Client: The target is UPF0102 protein CCDG5_1136 from Eubacteriales: MGRNSSGKIGEDAAAEFLTDKGWNIIERNYHTRQGEIDIIATFGGYIIFVEVKTRLENSLFLPREAVDQKKQAKLIQAALMYISSHEIGLLQPRFDVIEVIASKNKEIKQINLIENAFGL

The starting nanobody, numbered sequentially, is: ELQLVESGGGLVQAGGSLTVSCAASGFTISKHVLGWSRQAPGKERELVAAITSTGFKFYADTVKGRFTISRDNAKNTLYLQMNSLKPEDTAMYYCAKFQSDDSEGYLYWGQGTQVTVSG

Structure prediction before any mutation:
Amino acid sequence: MGRNSSGKIGEDAAAEFLTDKGWNIIERNYHTRQGEIDIIATFGGYIIFVEVKTRLENSLFLPREAVDQKKQAKLIQAALMYISSHEIGLLQPRFDVIEVIASKNKEIKQINLIENAFGL
Amino acid sequence: ELQLVESGGGLVQAGGSLTVSCAASGFTISKHVLGWSRQAPGKERELVAAITSTGFKFYADTVKGRFTISRDNAKNTLYLQMNSLKPEDTAMYYCAKFQSDDSEGYLYWGQGTQVTVSG
Repeated sequence: MGRNSSGKIGEDAAAEFLTDKGWNIIERNYHTRQGEIDIIATFGGYIIFVEVKTRLENSLFLPREAVDQKKQAKLIQAALMYISSHEIGLLQPRFDVIEVIASKNKEIKQINLIENAFGL
Repeated sequence: ELQLVESGGGLVQAGGSLTVSCAASGFTISKHVLGWSRQAPGKERELVAAITSTGFKFYADTVKGRFTISRDNAKNTLYLQMNSLKPEDTAMYYCAKFQSDDSEGYLYWGQGTQVTVSG
């Protein structure tokens, strides 16, 4: 399936957005047997596991979609695998969602960070 | 040899409470990420709670506020306290150990203990 160019554009935009906010991105596209994580970053005493969702501009009149429970479970499992295999010290785990709003021409219109979107 | 042995399951009325236990052998539970998964008939297995080596706890939204994960390092035993049980909590409950290699990982599970919530 070669359709991921708009998803990659959204992930690249999210990564730039977080970097501009002073976050330290430590990994992208972390993959496990149970799930994957789009961005792993550190900031302010946290290690933050980020899901990136891209929405089209014309869907702004629709309710914002939450990450469904099955996807949340896979993200948490992947984060737990990361924690089990990496030294995170005293960093507090957190799960965030970034909503990237783009036009059909792949122009980035808006980026929303939703902190503590799920988990604890 | 690694072993995870779940126990404490049973039949409970909706609104009731139950604690399930997982006795571990062959490794020290305080040094690992451990969790509880459950599988209802016809459903995929899902992680419901986990605890890291530093004591950080995770819960699925469907059980948050009702379930509590804990461990007793002296007994090398993991617990799941389940309160305010609902019929949808009916499942086989598995103790899980997170095992990783490089960029991929897998879970070890025990044989499970059945929890049935009548309602």

Consultant: All structures and binding effects here are computed rather than measured, so they may be mistaken.

Client: What do the binder mutations Val33Gln, Lys57Glu, Ser103Asp and Glu104Gln do?

Consultant: Val33 in CDR1 rests against target Leu80 and Ser84, and Glu104 in CDR3 forms a salt bridge with target Arg33; the other two only graze the target. Predicted affinity falls sharply, and no reliable pose emerges. Losing both a hydrophobic contact and a charge pair may be responsible. The starting design remains our template.

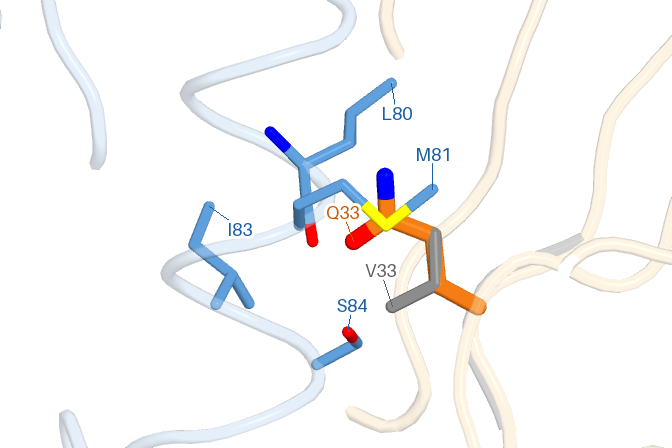
Val33Gln is overlaid on the template's pose near target Leu80 and Ser84, with the old side chain gray, the new one orange and target residues blue. Here and below, any dashes link polar atoms that lie close in one sampled model; only those that persist from model to model count as bonds in the text.

Client: What about Ala50Tyr with Thr54Tyr?

Consultant: Both sit in CDR2, where Ala50 contacts target Leu80 and Thr54 brushes target Gly89. The mutant scores far below the template and cannot be placed with confidence. The tyrosines may fit poorly, but no contacts show how.

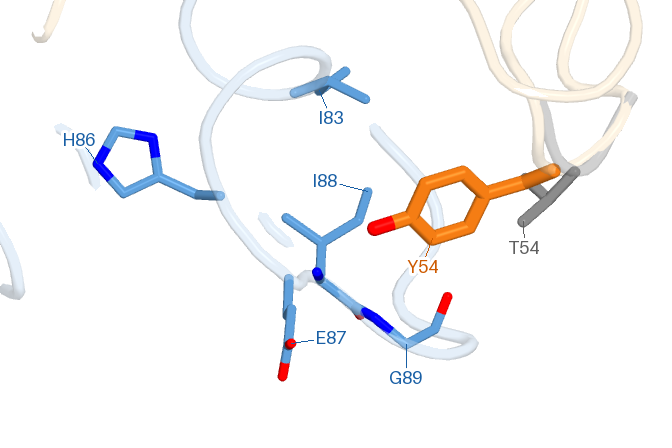
Thr54Tyr is overlaid on the template's pose beside target Glu87, Ile88 and Gly89.

Client: And Ser53Lys, Phe56Gln, Gly105Leu and Tyr106Ile?

Consultant: In CDR2, Ser53 has no steady partner and Phe56 lies against target Pro93 and Leu120. In CDR3, Gly105 and Tyr106 skim target Arg33, Gln34 and Met81. Predicted binding is stronger, and this mutant becomes the template.

The pose shifts. Lys53 forms a salt bridge with target Glu87 and a hydrogen bond to the backbone of target Ser84, while Gln56 bonds to the backbone of target Leu90. Leu105 covers target Leu80 and Met81 and makes a backbone hydrogen bond to target Gln34; Ile106 has no stable contact. Binder Val33 and Ala50 leave target Leu80, and framework Leu47 moves from target Gln77 to Leu120. New polar anchors and leucine's cover of the hydrophobic helix probably help, though no single mutation can take the credit.

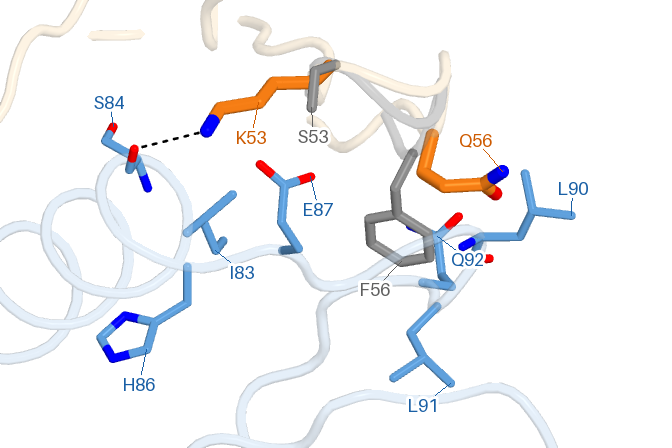
Phe56Gln and Ser53Lys appear near target Ser84, Glu87, Leu90 and Gln92, with the old binder laid onto the new pose.

Client: How do Val33Ile, Thr54Ser, Phe98Asn and Glu104Ala fare?

Consultant: Val33 now contacts target Ile83 and Ser84, and Thr54 bonds to the backbone of target Gly89. In CDR3, Phe98 meets target Leu80 and Glu104 pairs with target Arg33. This set is expected to hurt badly, leaving no dependable pose. Removing the aromatic ring or the charge seems likelier to matter than the two conservative swaps.

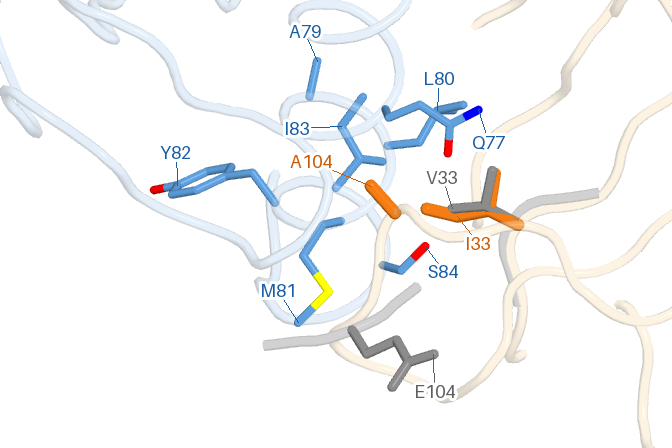
Glu104Ala and Val33Ile are overlaid on the template's pose, with target Leu80, Met81, Ile83 and Ser84.

Client: What happens with Thr54Gly and Phe58Met?

Consultant: Thr54 has that bond to target Gly89, and Phe58 in CDR2 sits among target Leu80, Pro93, Phe95 and Leu120. Predicted affinity rises, so both mutations join the template. Gly54 gives up the hydrogen bond, Met58 trades target Leu80 for Ile83 while keeping the other partners, and binder Ser100 gains contact with target Ser84. Flexible methionine may fit this hydrophobic patch better than a rigid ring, or glycine may relax the loop.

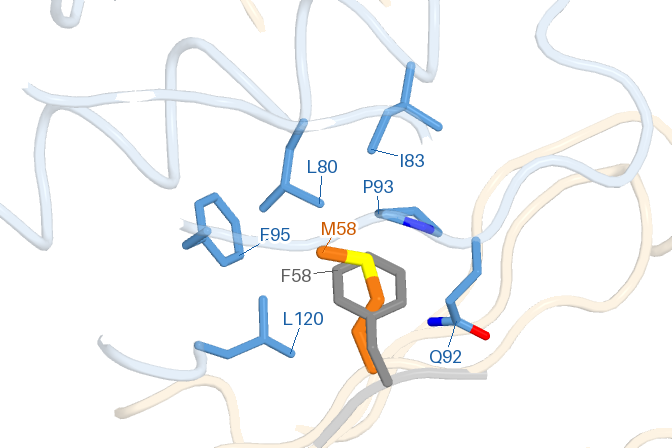
Phe58Met is shown among target Leu80, Ile83, Pro93, Phe95 and Leu120.

Client: What of Ala50Tyr, Lys53Ser, Gln56His and Ser100Lys?

Consultant: Ala50 just reaches target Leu120, Lys53 holds target Ser84 and Glu87, Gln56 lies along target Leu90 to Gln92, and Ser100 meets target Met81, Ser84 and Ser85. The modelled interface deteriorates greatly. Tyr50 adds hydrophobic contacts and His56 adds hydrogen bonds, but Ser53 holds nothing, Lys100 loses target Ser84, and binder Met58 loses target Ile83. Those losses, including the salt bridge, plausibly outweigh the gains.

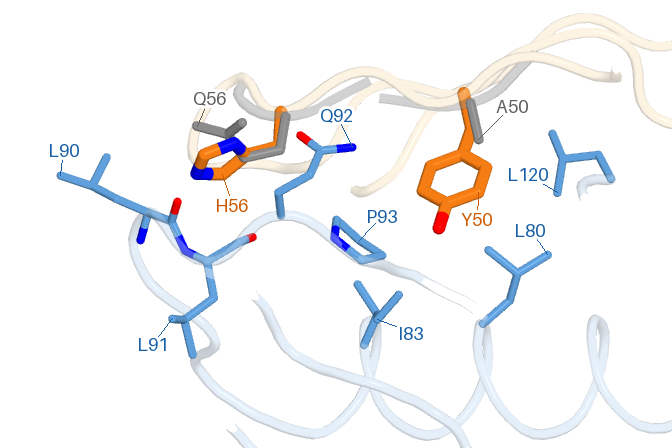
Gln56His and Ala50Tyr are shown with target Leu80, Ile83, Leu90, Gln92 and Leu120.

Client: Suppose the mutations are Val33Lys, Gln56Val, Ser100Leu and Ser103Tyr?

Consultant: Val33 and Ser100 lean on the target helix around Ser84, Gln56 bonds to target Leu90, and Ser103 pairs backbone to backbone with target Arg33. Predicted binding is much weaker, with no trustworthy pose. A charged lysine beside target Ile83 could be costly, as could extra bulk against the helix.

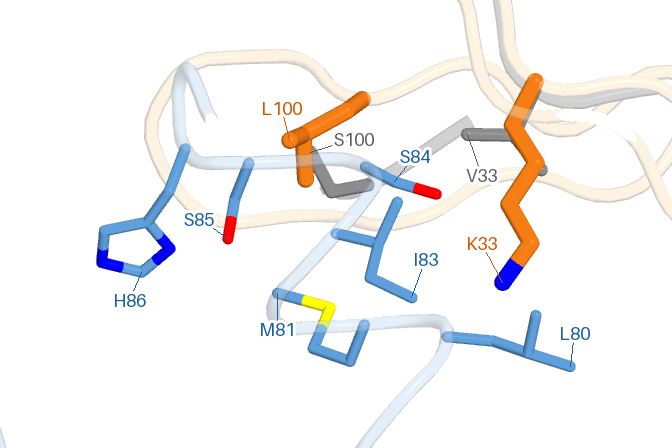
Ser100Leu and Val33Lys are overlaid on the template's pose near target Met81, Ile83, Ser84 and Ser85.

Client: And Gln56Phe, Met58Leu, Gln99Glu and Ser100Pro?

Consultant: Gln56 bonds to target Leu90, Met58 touches target Ile83, Pro93, Phe95 and Leu120, and Ser100 sits on the helix; Gln99 has no regular partner. This mutant scores below the template. Phe56 keeps its neighbours but lacks the hydrogen bond, and Leu58 misses target Ile83 and Phe95. Pro100 retains serine's contacts and Glu99 gains none. Leucine's shorter reach may be part of the cost.

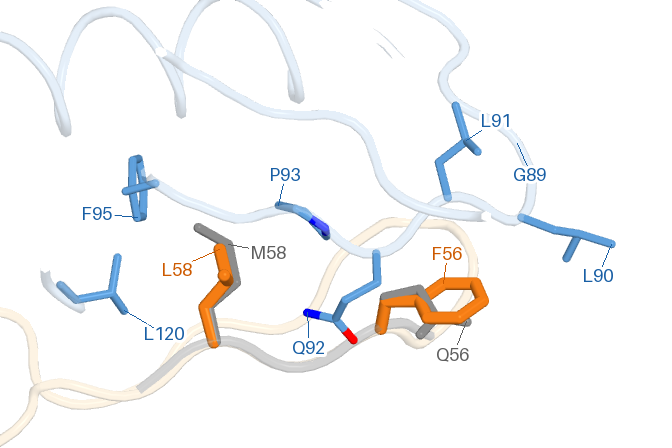
Met58Leu and Gln56Phe are shown with target Leu90, Gln92, Pro93, Phe95 and Leu120.

Client: What follows from Ala50Ser, Gly54Asp, Tyr59His and Leu105Ile?

Consultant: Ala50 and Gly54 make only glancing contacts, Tyr59 shares a backbone hydrogen bond with target Leu120, and Leu105 engages target Gln34, Leu80 and Met81. Predicted affinity falls steeply. Ser50 remains marginal and His59 keeps the backbone bond, but Asp54 lands near target Glu87, and Ile105 retains only target Met81. Repulsion between the acids and poorer cover of the helix are plausible causes.

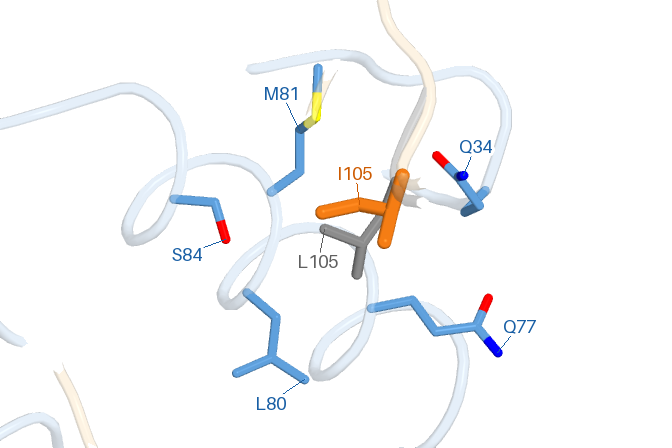
Leu105Ile is shown beside target Gln34, Leu80 and Met81.

Client: How about Thr52Ile with Asp102Ser?

Consultant: Thr52 in CDR2 nestles against target Ile83 and Pro93, while Asp102 in CDR3 hardly reaches target Met81. The pair is expected to hurt severely, and no convincing pose appears. Isoleucine may be too large there, although a role for the lost aspartate cannot be excluded.

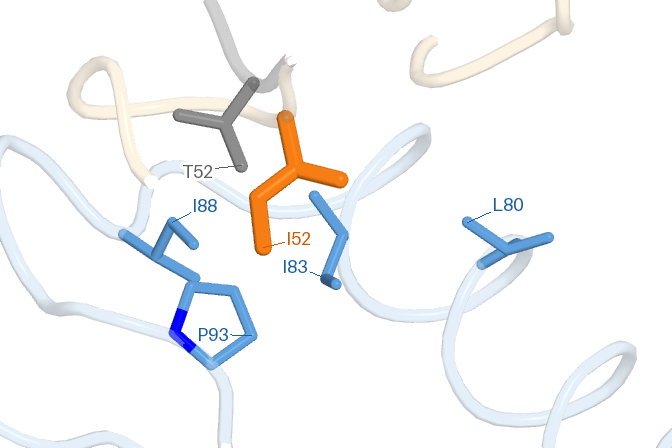
Thr52Ile is overlaid on the template's pose near target Ile83 and Pro93.

Client: What about Gln56Leu, Met58Ile, Ser100Val and Asp102Val?

Consultant: Gln56 follows target Leu90 to Gln92, Met58 fills the patch around target Pro93, and Ser100 and, faintly, Asp102 meet target Met81. The modelled interface deteriorates markedly. Leu56 loses the hydrogen bond, Ile58 misses target Ile83 and Phe95, Val100 loses target Ser85, and Val102 stays peripheral. Binder Val33 and Thr52 also leave target Ile83, suggesting that added hydrophobicity cannot replace a close fit.

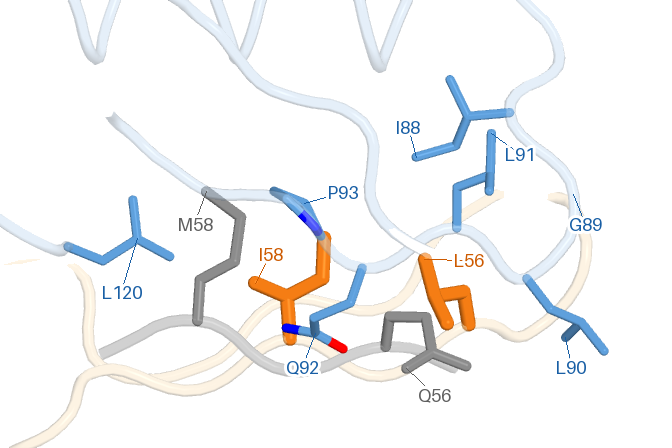
Gln56Leu and Met58Ile are shown with target Leu90, Leu91, Pro93 and Leu120.

Client: And Ala50Ser, Tyr59Arg, Ser103Gln and Glu104Gly?

Consultant: Ala50 grazes target Leu120 and Tyr59 bonds to its backbone, while Ser103 and Glu104 engage target Arg33. The mutant scores far below the template, and its placement is uncertain. Disturbing CDR3 beside target Arg33 may be the cause, as each mutant replacing Glu104 lacks a reliable pose, though always alongside other mutations.

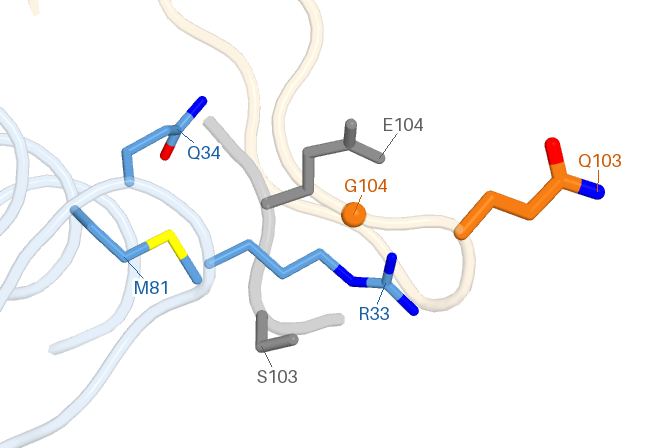
Ser103Gln and Glu104Gly are overlaid on the template's pose near target Arg33, Gln34 and Met81.

Client: What do Ala50Phe and Thr52Val do?

Consultant: Ala50 has its light touch on target Leu120, and Thr52 contacts target Ile83 and Pro93. Predicted binding is about the same, so the template stays. Phe50 reaches target Leu80, Ile83 and Leu120, and binder Gln56 gains bonds to the target backbone. However, Val52 keeps only target Ile83, and binder Val33 and Lys53 release target Ser84. Gains and losses seem to cancel, and bulk alone probably does not explain the Ala50Tyr results.

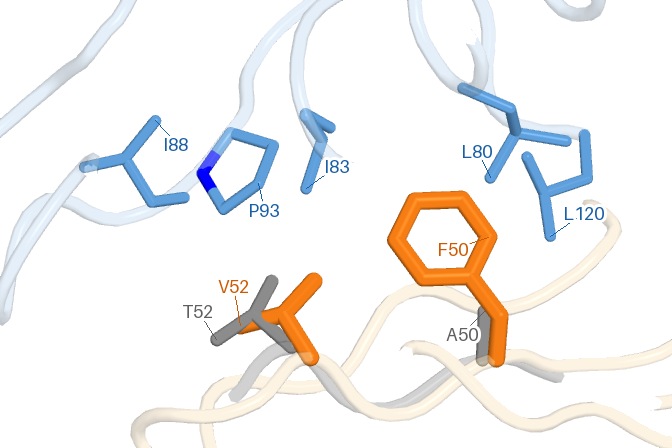
Thr52Val and Ala50Phe are shown among target Leu80, Ile83, Pro93 and Leu120.

Client: How does Met58Phe with Leu105Ile compare?

Consultant: Met58 contacts target Ile83, Pro93, Phe95 and Leu120, and Leu105 meets target Gln34, Leu80 and Met81. Predicted affinity falls. Ile105 keeps those partners, whereas Phe58 exchanges target Ile83 for Leu80 and binder Ser100 loses target Ser84. This reverses the earlier contact changes and suggests a preference for methionine, though isoleucine's branching may also matter.

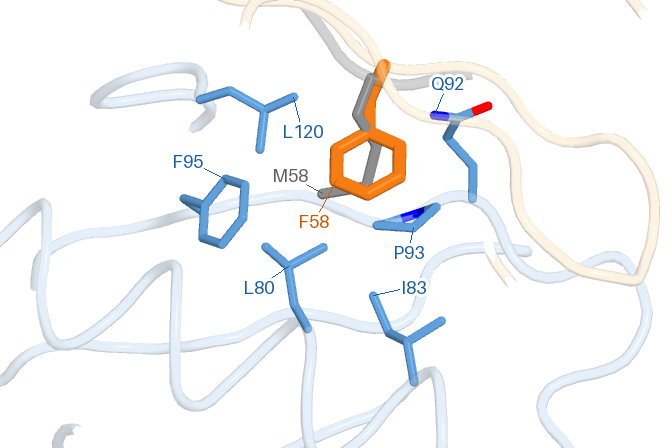
Met58Phe is shown with target Leu80, Ile83, Pro93, Phe95 and Leu120.

Client: What about Lys57Arg and Phe98Arg?

Consultant: Lys57 uses its backbone to bond to target Gln92, and Phe98 rests on target Leu80. Predicted binding is far weaker, without a credible pose. The likelier problem is replacing an aromatic ring with a charge beside hydrophobic target Leu80.

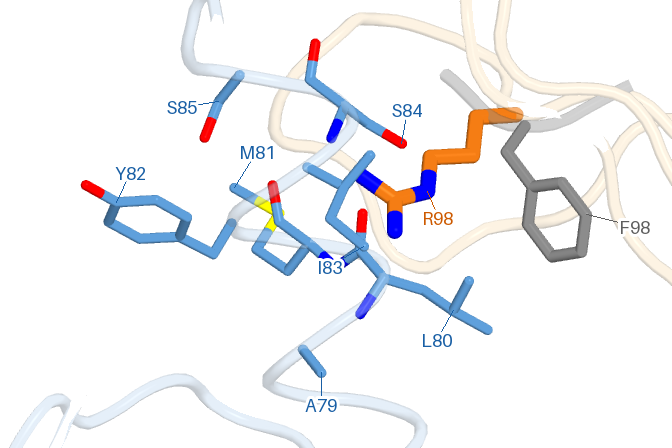
Phe98Arg is overlaid on the template's pose near target Leu80, Met81 and Ser84.

Client: And Gln56Gly, Tyr59Asp, Ser100Thr and Ser103Thr?

Consultant: Gln56, Tyr59 and Ser103 bond to the target backbone at Leu90, Leu120 and Arg33 respectively, and Ser100 lies on the helix. The mutant scores roughly level with the template, which is kept. Asp59 preserves the backbone bond and Thr100 the helix contacts, while Gly56 and Thr103 only skim the target and binder Met58 loses target Phe95. The contacts do not explain why those losses cost so little.

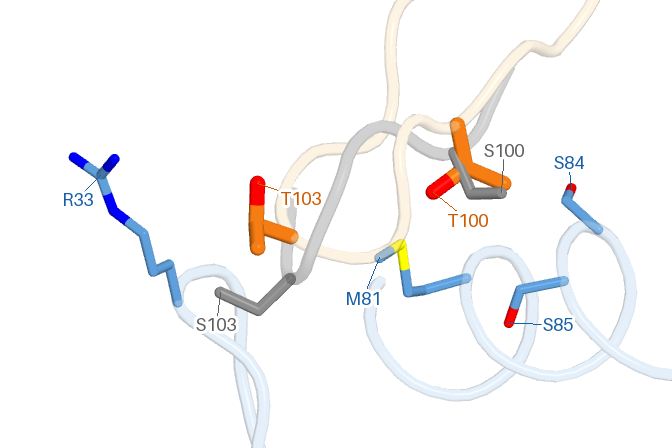
Ser100Thr and Ser103Thr are shown beside target Arg33, Met81, Ser84 and Ser85.

Client: Which design comes out best overall?

Consultant: The one carrying Ser53Lys, Thr54Gly, Phe56Gln, Phe58Met, Gly105Leu and Tyr106Ile. Its predicted binding is far stronger than the starting design's, and its interface is confidently modelled. Its sequence is: ELQLVESGGGLVQAGGSLTVSCAASGFTISKHVLGWSRQAPGKERELVAAITKGGQKMYADTVKGRFTISRDNAKNTLYLQMNSLKPEDTAMYYCAKFQSDDSELILYWGQGTQVTVSG

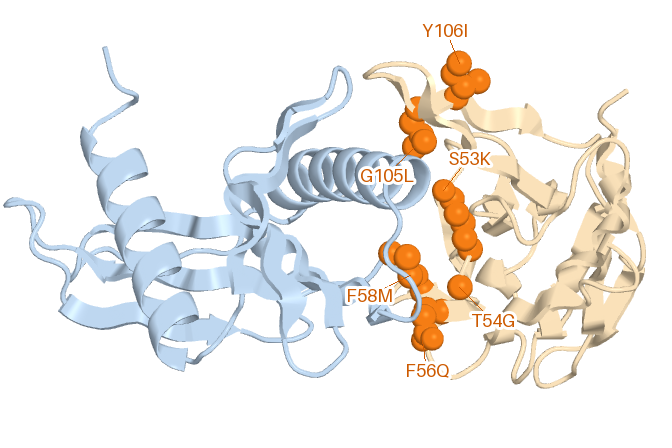
The whole complex shows the target in pale blue, the binder in pale orange and the side chains that differ from the start as orange spheres.

Client: So what does this target want from a binder?

Consultant: The predictions favor closely fitted hydrophobic cover of target Leu80, Met81, Ile83, Pro93 and Leu120, although grouped mutations make each preference an inference. On the binder, that means compact residues at 33 and 52, flexible methionine at 58, an aromatic ring at 98 and leucine at 105.

Around that core, they favor Lys53 facing target Glu87, Glu104 against target Arg33, glycine at 54 and a small polar residue at 100. Binder positions 57, 59 and 103 bond through their backbones, and positions 56, 59 and 103 appear to allow some variation.

They disfavor charged or polar replacements for binder Val33 and Phe98, an acid at 54, branched side chains at 58, isoleucine at 52, and serine or tyrosine at 50.